The target is a thioredoxin family protein from the Terrabacteria group, with the sequence: MKIVKISAIWCGGCLVMNKVWENIKRNYPSIEIISLDFDMDSEEVEKYNVGEILPVTIFYKNDNEVKRINGEVKEQVLIDVIEELK

The starting design is a 79-residue minibinder: SRRAMVEKLLSSLRMKFRKNPVALDDPDLARQKIELDNFLVDILENKDDDEISDEEVRRAQAMQKEIMAKVREIVRANQ

Folding the sequences together gives this model.
């Protein structure tokens, strides 16, 4: 399983999610989590067709996108998706 | 911290224009970049962390969002 998360330093919801991602990384150390900055990694971000609503969290299984979440969510939302896709 | 956020805004702003110098050919965007750069520098030179307001940080973030959107448009137009 791979997760791509896209954020920006001007994004308030992205900042709120920082603690959530610390917990996810601790509880799921085997999941590949790729963090991209919407402005500083713009060439790579272009490939994901991201709108202007941040943060964006994209879940991959076997190199296929299977779920996309736009905006701030509670930690349990991410955990529920991870457990479903395992 | 608010001061760490202001430092990050400044460094990200400067790096983005360093990597995309063509963006400075737009005179309105160049003026916006200078305005934000000066605003951030003034905060860092004259204020301690506890003197930096949430409103100042939100204003700087809003200005950076607008500037970055314009840089994205210019970079796409030059591809």
């Amino acid at each position: 399983m791979k997760i791509v998360k896209i954020s920006a330093i001007w994004c308030g919801g992205c900042l709120v999610m920082n603690k959530v991602w610390e917990n996810i990384k601790r509880n799921y150390p085997s999941i590949e989590i790729i963090s991209l900055d919407f402005d500083m990694d713009s060439e790579e971000v272009e490939k994901y067709n991201v709108g202007e609503i941040l943060p964006v969290t994209i879940f991959y299984k076997n190199d296929n996108e299977v779920k996309r979440i736009n905006g701030e969510v509670k930690e349990q939302v991410l955990i529920d998706v991870i457990e479903e896709l395992k | 911290s608010r001061r760490a956020m202001v430092e990050k805004l400044l460094s990200s702003l400067r790096m983005k224009f360093r990597k995309n110098p063509v963006a400075l050919d737009d005179p309105d965007l160049a003026r916006q970049k200078i305005e934000l750069d000066n605003f951030l520098v003034d905060i860092l030179e004259n204020k301690d962390d506890d003197e930096i307001s949430d409103e100042e940080v939100r204003r700087a973030q809003a200005m950076q969002k607008e500037i970055m959107a314009k840089v994205r448009e210019i970079v796409r137009a030059n591809q």

The site comprises two stretches of the target. One is largely hydrophobic and includes Ile9, Trp10 and Leu15. The other mixes Phe38 and Met40 with the polar Asp39, Ser42 and Glu46. The binder meets both with helices 1 and 4.

All structures and outcomes are computed rather than measured, each effect coming from a comparison of predicted interfaces. Changes always refer to the binder, and each step is compared with the parent sequence, the best design up to that point.

## Step 1: R72A/R76L

On helix 4, Arg72 lies against target Phe38 and forms a salt bridge with target Asp39, while Arg76 grazes target Glu46. The predicted outcome of R72A/R76L for engagement of the target is a large loss. The variant cannot be placed reliably, possibly because two positive charges facing acidic residues are gone.

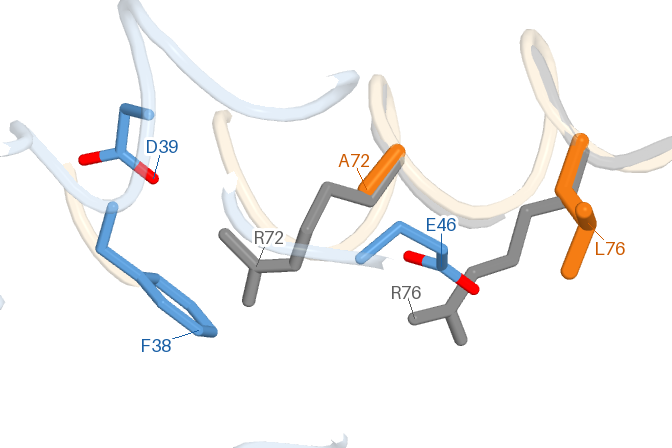
R72A/R76L overlaid on the parent pose near target Phe38, Asp39 and Glu46, with old side chains gray, new ones orange and target residues blue. The close-ups each come from a single predicted structure, whose polar contacts are dashed; a bond that most other predictions lack is treated as absent in the text.

## Step 2: K16R/Q61F

Lys16 on helix 1 hydrogen-bonds to the target's Asp39 backbone and Ser42. Gln61 on helix 4 hydrogen-bonds to the target's Ile9 backbone and rests on its Trp10. The K16R/Q61F variant's modelled grip is far looser than before, with no clear binding mode. Either larger side chain may fit poorly so near the target backbone.

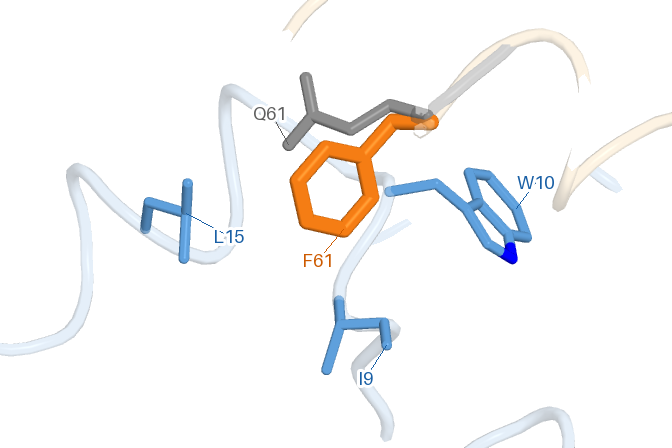
Q61F overlaid on the parent pose beside target Ile9, Trp10 and Leu15.

## Step 3: R72L/R76G

This step replaces Arg72, the partner of target Phe38 and Asp39, and Arg76, near target Glu46. The computed verdict on R72L/R76G is a large loss, and the new contacts are uncertain. Leucine could in principle cover an aromatic ring but cannot form a salt bridge, and glycine may weaken the helix.

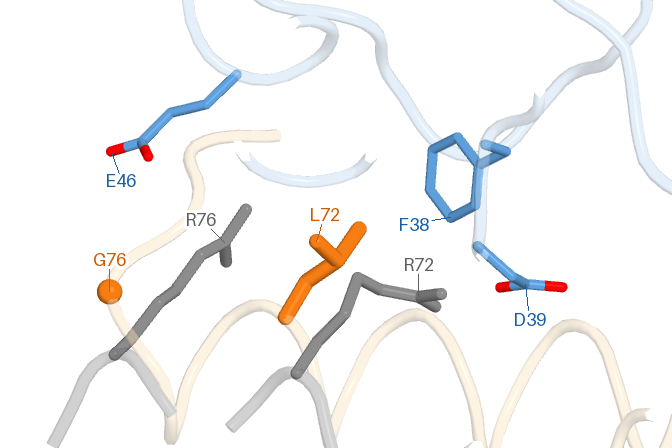
R72L/R76G with target Phe38, Asp39 and Glu46.

## Step 4: S12Y/Q61F/M68Y/R72W

Aromatic residues replace Ser12 (close to target Ile9 and Met40), Gln61 (on target Ile9 and Trp10), Met68 (on target Asp39) and Arg72 (on target Phe38 and Asp39). Predicted binding, given these changes, drops sharply. No dependable complex emerges, perhaps because the rings crowd the interface as the salt bridge is removed.

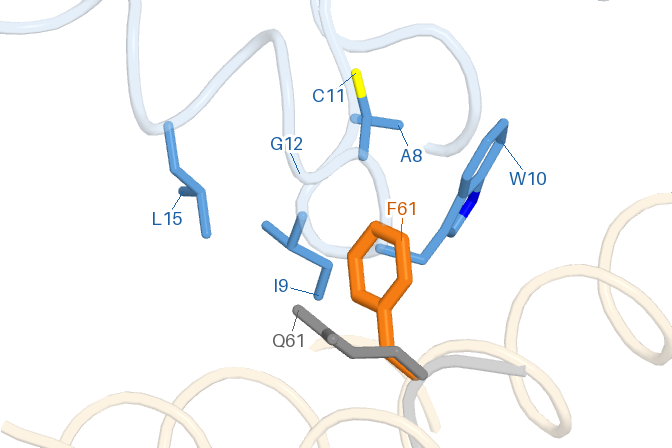
Q61F overlaid on the parent pose near target Ile9, Trp10, Cys11 and Leu15.

## Step 5: R72K/R76H

Lysine replaces Arg72 opposite target Phe38 and Asp39, and histidine replaces Arg76 near target Glu46. The expected result for engagement is a large loss, with placement unresolved. Charge at position 72 is not enough in this pairing. Arginine's reach and flat guanidinium group may matter, or His76 may be responsible.

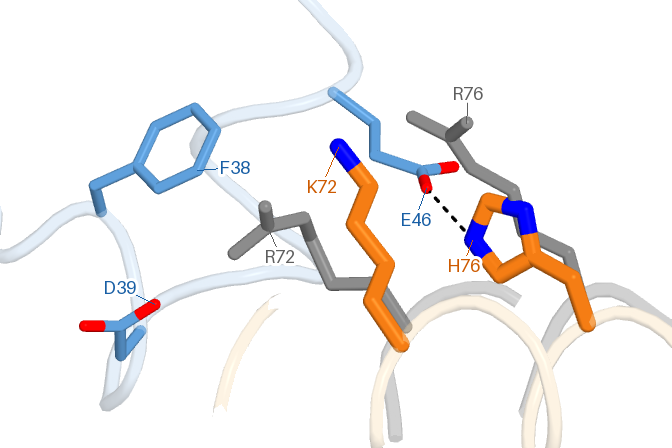
R72K/R76H with target Phe38, Asp39 and Glu46.

## Step 6: M5V/K65L/M68H/R72A

Binder Met5, Lys65 and Met68 contact target Leu15, Trp10 and Asp39, respectively, and Arg72 spans target Phe38 and Asp39. With all four replaced, the predicted grip is much looser. There is no trustworthy pose to interpret, although shorter side chains plausibly give up packing on both stretches of the site.

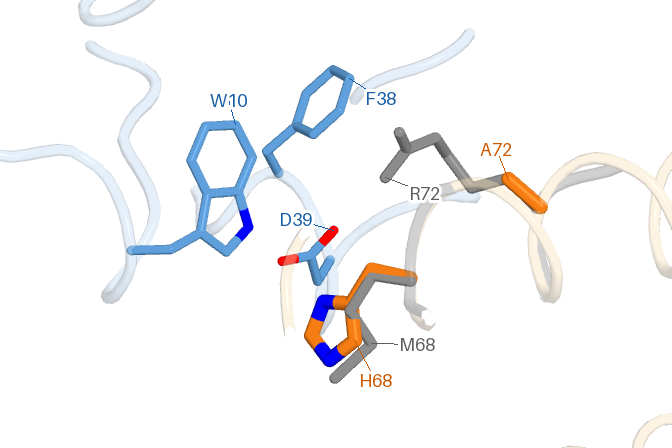
M68H/R72A overlaid on the parent pose near target Trp10, Phe38 and Asp39.

## Step 7: D50E/Q61M

Asp50 sits in a binder loop without lasting target contact, while Gln61 engages the target's Ile9 backbone and Trp10. The computed verdict on D50E/Q61M is a gain, and the variant becomes the parent sequence.

Met61 gives up the hydrogen bond and packs against target Trp10 and Cys11, and binder Gln64 now also reaches that tryptophan. A flexible, nonpolar side chain probably suits this hydrophobic patch. Glu50 still makes no steady contact, but the two changes are not tested separately.

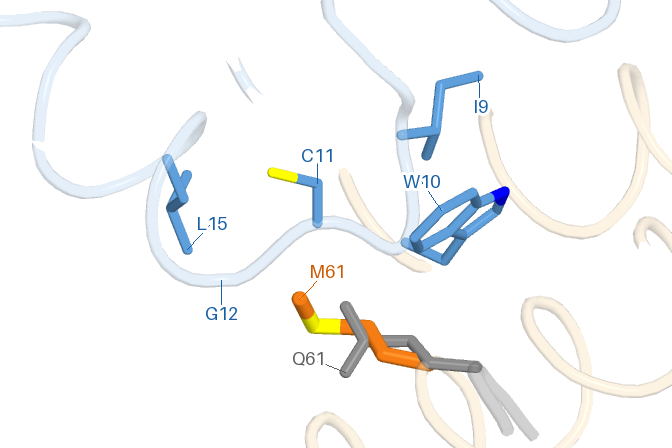
Q61M with target Ile9, Trp10, Cys11, Gly12 and Leu15.

## Step 8: K8S/K16L

On helix 1, Lys8 leans on target Ile9, and Lys16 hydrogen-bonds to the target's Asp39 backbone and Ser42. Modelled binding, given K8S/K16L, falls steeply, leaving no well-defined arrangement. Leucine's side chain cannot donate hydrogen bonds and serine offers little packing surface, so either could contribute.

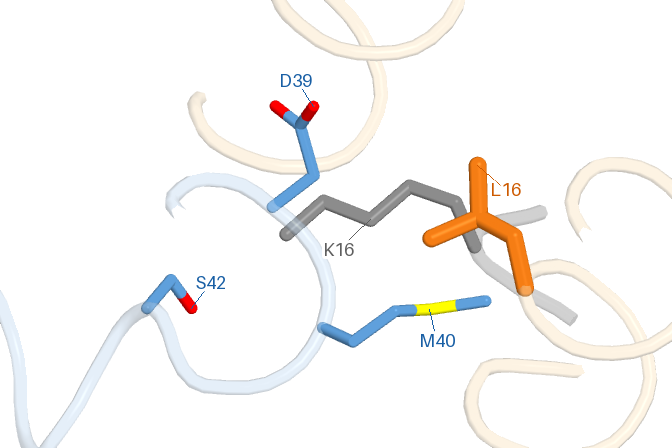
K16L with target Asp39, Met40 and Ser42.

## Step 9: M61V/K65L

Binder Met61 and Lys65 both lie against target Trp10, and Met61 also meets target Cys11. The predicted outcome of M61V/K65L is a large loss of engagement, with no reliable geometry. Both replacements are hydrophobic, which suggests that length and shape also count around the tryptophan.

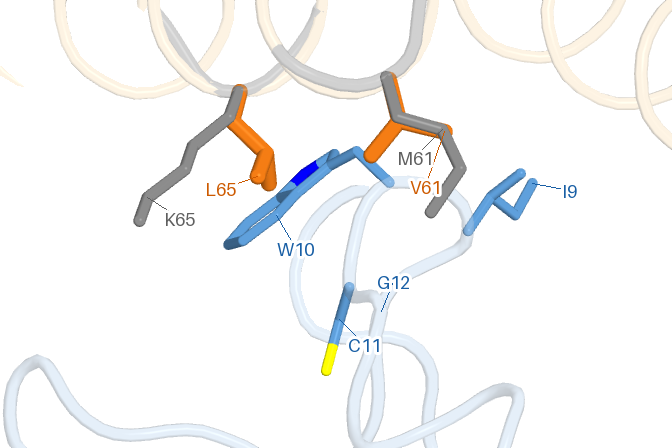
M61V/K65L overlaid on the parent pose near target Ile9, Trp10, Cys11 and Gly12.

## Step 10: K65E/R72H

This step alters Lys65, on target Trp10, and Arg72, on target Phe38 and Asp39. The variant's expected grip is far looser, and its position is uncertain. Making helix 4 more negative probably works against it beside the target's acidic residues.

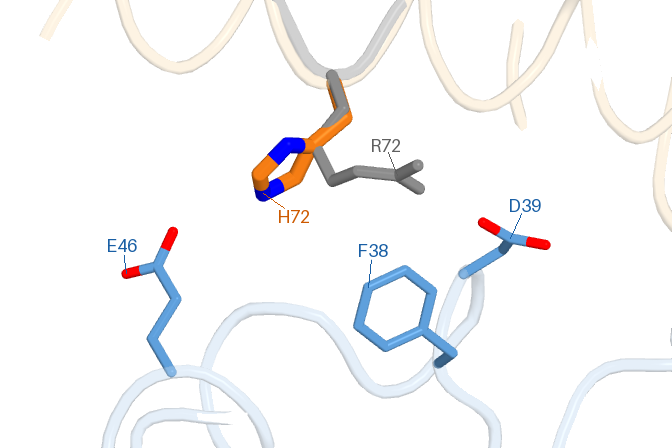
R72H overlaid on the parent pose near target Phe38, Asp39 and Glu46.

## Step 11: M15S/K19Q/M61Q/K65Q

On helix 1, Met15 covers target Met40, which Lys19 only brushes. Met61, here returned to glutamine, shares target Trp10 with Lys65. The computed verdict on the four changes is a large loss. New contacts cannot be assigned, but exchanging two methionines for polar residues may remove packing from both stretches.

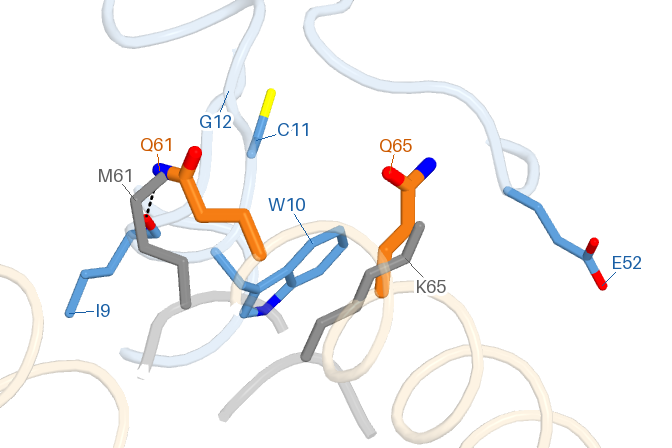
M61Q/K65Q with target Ile9, Trp10, Cys11, Gly12 and Glu52.

## Step 12: S12F/K65I

Ser12 lightly touches target Ile9 and Met40, and Lys65 rests on target Trp10. Predicted binding, given S12F/K65I, drops heavily, and no convincing complex forms. Phenylalanine may be too large for position 12, or branched isoleucine may substitute poorly for lysine's long chain.

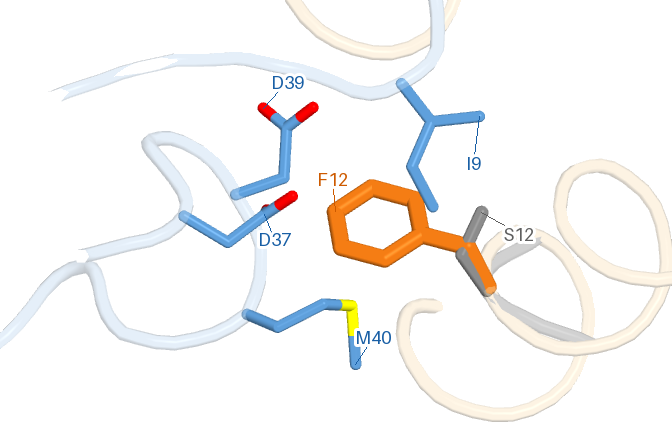
S12F overlaid on the parent pose near target Ile9, Asp37, Asp39 and Met40.

## Step 13: S12N/K16S/K19P/K65Q

Ser12 and Lys19 skim target Met40, Lys16 bonds to target Asp39 and Ser42, and Lys65 contacts target Trp10. The modelled outcome of replacing them is a large loss of engagement, without a settled pose. Serine is probably too short to keep the Lys16 hydrogen bonds, and proline may distort the end of helix 1.

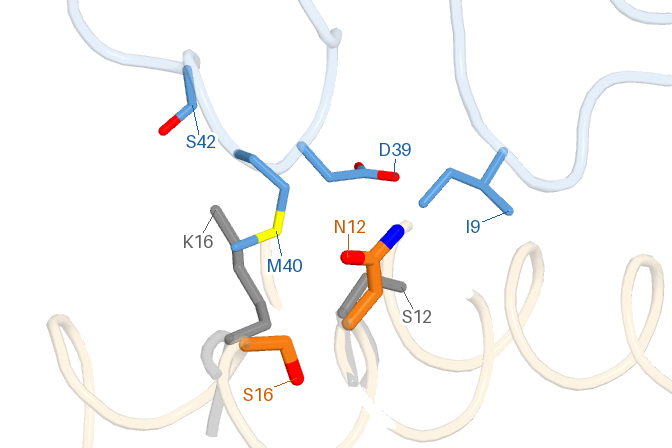
S12N/K16S overlaid on the parent pose near target Ile9, Asp39, Met40 and Ser42.

## Step 14: M15F/K19V/M68S/R72I

Met15 and Lys19 face target Met40, while Met68 and Arg72 meet target Asp39, with Arg72 also on target Phe38. This variant's predicted grip is much looser than before, and its contacts are undetermined. The missing salt bridge is a plausible cause, though it cannot be separated from the other changes.

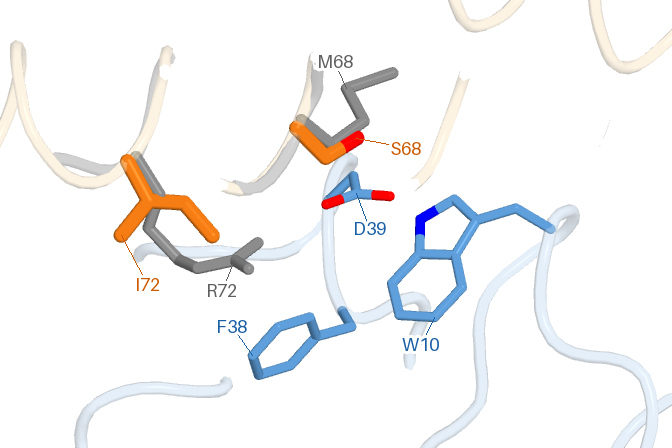
M68S/R72I overlaid on the parent pose near target Trp10, Phe38 and Asp39.

## Step 15: S12A/Q64L

Ser12 makes marginal contact with target Ile9 and Met40, and Gln64 on helix 4 sits against target Trp10. The computed verdict on S12A/Q64L is a gain, and both changes enter the parent sequence.

Ala12 and Leu64 keep the same partners. Leucine probably offers the indole ring a better nonpolar surface, while alanine stays small and favors a helix. Either or both may account for the gain.

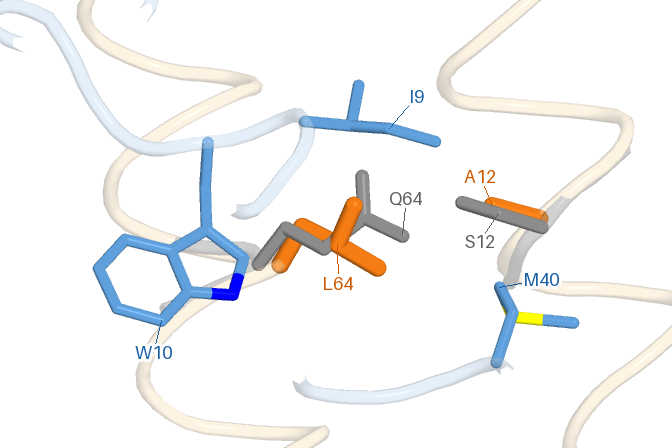
S12A/Q64L with target Ile9, Trp10 and Met40.

## Step 16: R3L/M15Q/N20E/E55D

Met15 contacts target Met40, whereas Arg3 (helix 1), Asn20 (a loop) and Glu55 (helix 4) have no consistent target partner. Predicted binding, given these changes, rises, and all four are carried forward.

Gln15 still lies against target Met40, and the other three remain out of steady contact. The contacts do not explain the improvement, but they indicate that position 15 need not be methionine.

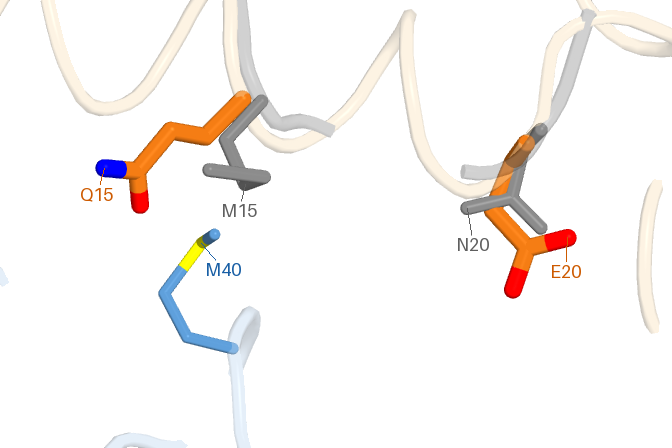
M15Q/N20E with target Met40.

## Step 17: D42S/M63R

Neither binder Asp42 on helix 3 nor Met63 on helix 4 touches the target consistently. The predicted outcome of D42S/M63R for engagement is essentially no change, so the parent sequence is kept. Binder Ala12 packs more closely on target Ile9, but both new side chains stay off the interface, which probably explains their tolerance.

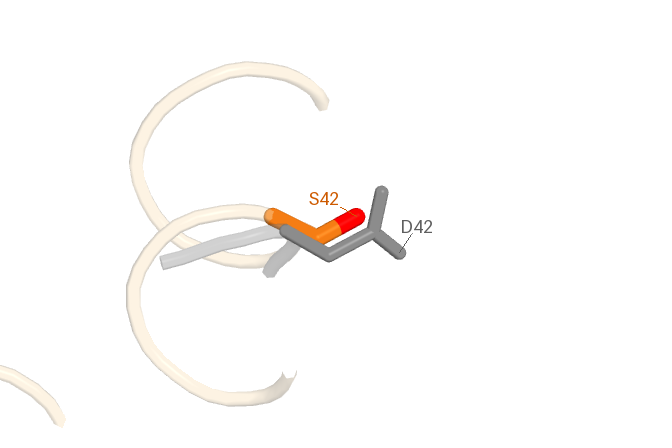
D42S, with no target residue near enough to be drawn.

## Step 18: R58V/A60G

Arg58 and Ala60 lie on helix 4 without regular target contact. The R58V/A60G variant's modelled grip is about as tight as before, and it is not carried forward. Neither new residue engages the target. Binder Lys19 gains a hydrogen bond to the target's Met40 backbone, with no evident net benefit.

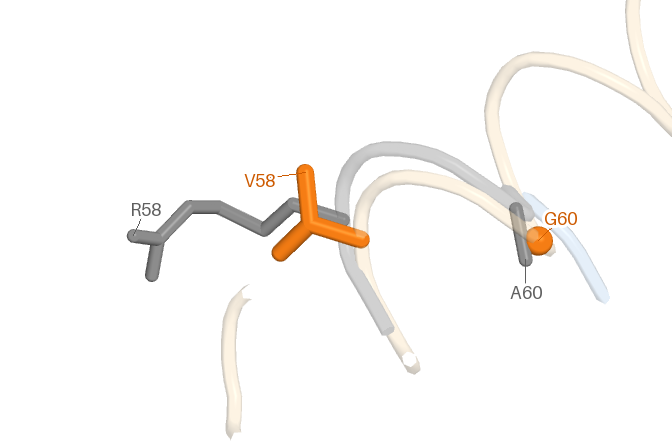
R58V/A60G, with no target residue near enough to be drawn.

## Step 19: K8L/M61L

In the current parent sequence, Lys8 only grazes target Ile9, and Met61 lies against target Trp10 and Leu15. The computed verdict on K8L/M61L is a large loss.

Leu8 makes no steady contact, Leu61 retains only target Trp10, and the binder shifts. Its Leu9 moves from target Ile9 to target Leu15, while its Lys16 and Leu64 settle on target Ile9. Binder Gln15 leaves target Met40, and Lys16 loses its hydrogen bond to the target's Asp39 backbone. Unbranched methionine may hold an alignment that leucine cannot, although K8L could also contribute.

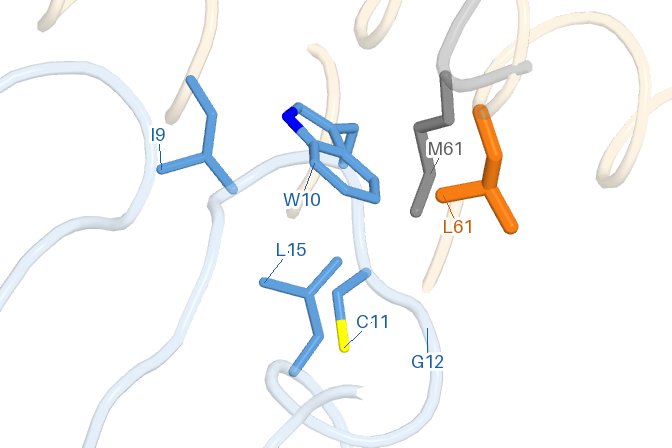
M61L with target Ile9, Trp10, Cys11, Gly12 and Leu15.

## Final design

The best design comes from step 16 and carries R3L/S12A/M15Q/N20E/D50E/E55D/Q61M/Q64L: SRLAMVEKLLSALRQKFRKEPVALDDPDLARQKIELDNFLVDILENKDDEEISDDEVRRAMAMLKEIMAKVREIVRANQ

It is predicted to bind far better than the starting design, and its interface is modelled with confidence.

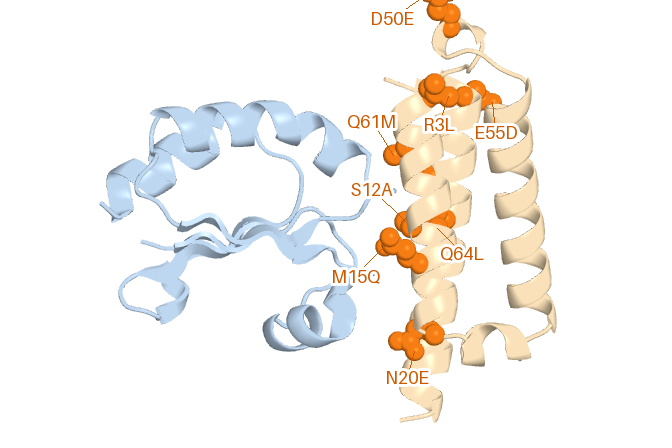
The final complex, with the target pale blue, the binder pale orange and side chains that differ from the start as orange spheres.

## What the predictions favor

On the hydrophobic stretch, the predictions favor aliphatic packing. Binder Met61, Leu64 and the long chain of Lys65 gather on target Trp10, with Met61 also reaching target Leu15. Binder Met5 covers target Ile9 and Leu15, helped by Leu9, and a small residue such as alanine appears to suit position 12.

On the acidic stretch, they favor long, basic side chains. Binder Arg72 packs against target Phe38 and pairs with target Asp39, Arg76 forms a salt bridge with target Glu46, and Lys16 hydrogen-bonds to the target's Asp39 backbone. Binder Met68 and Gln15 add flexible packing on target Asp39 and Met40, respectively.

The predictions disfavor variants that replace binder Lys8, Lys16, Lys65, Met68, Arg72 or Arg76, put an aromatic ring at position 12 or 61, or put a branched aliphatic residue at 61. These changes all occur in combinations, so their individual costs remain inferences. Positions away from the interface appear considerably more tolerant.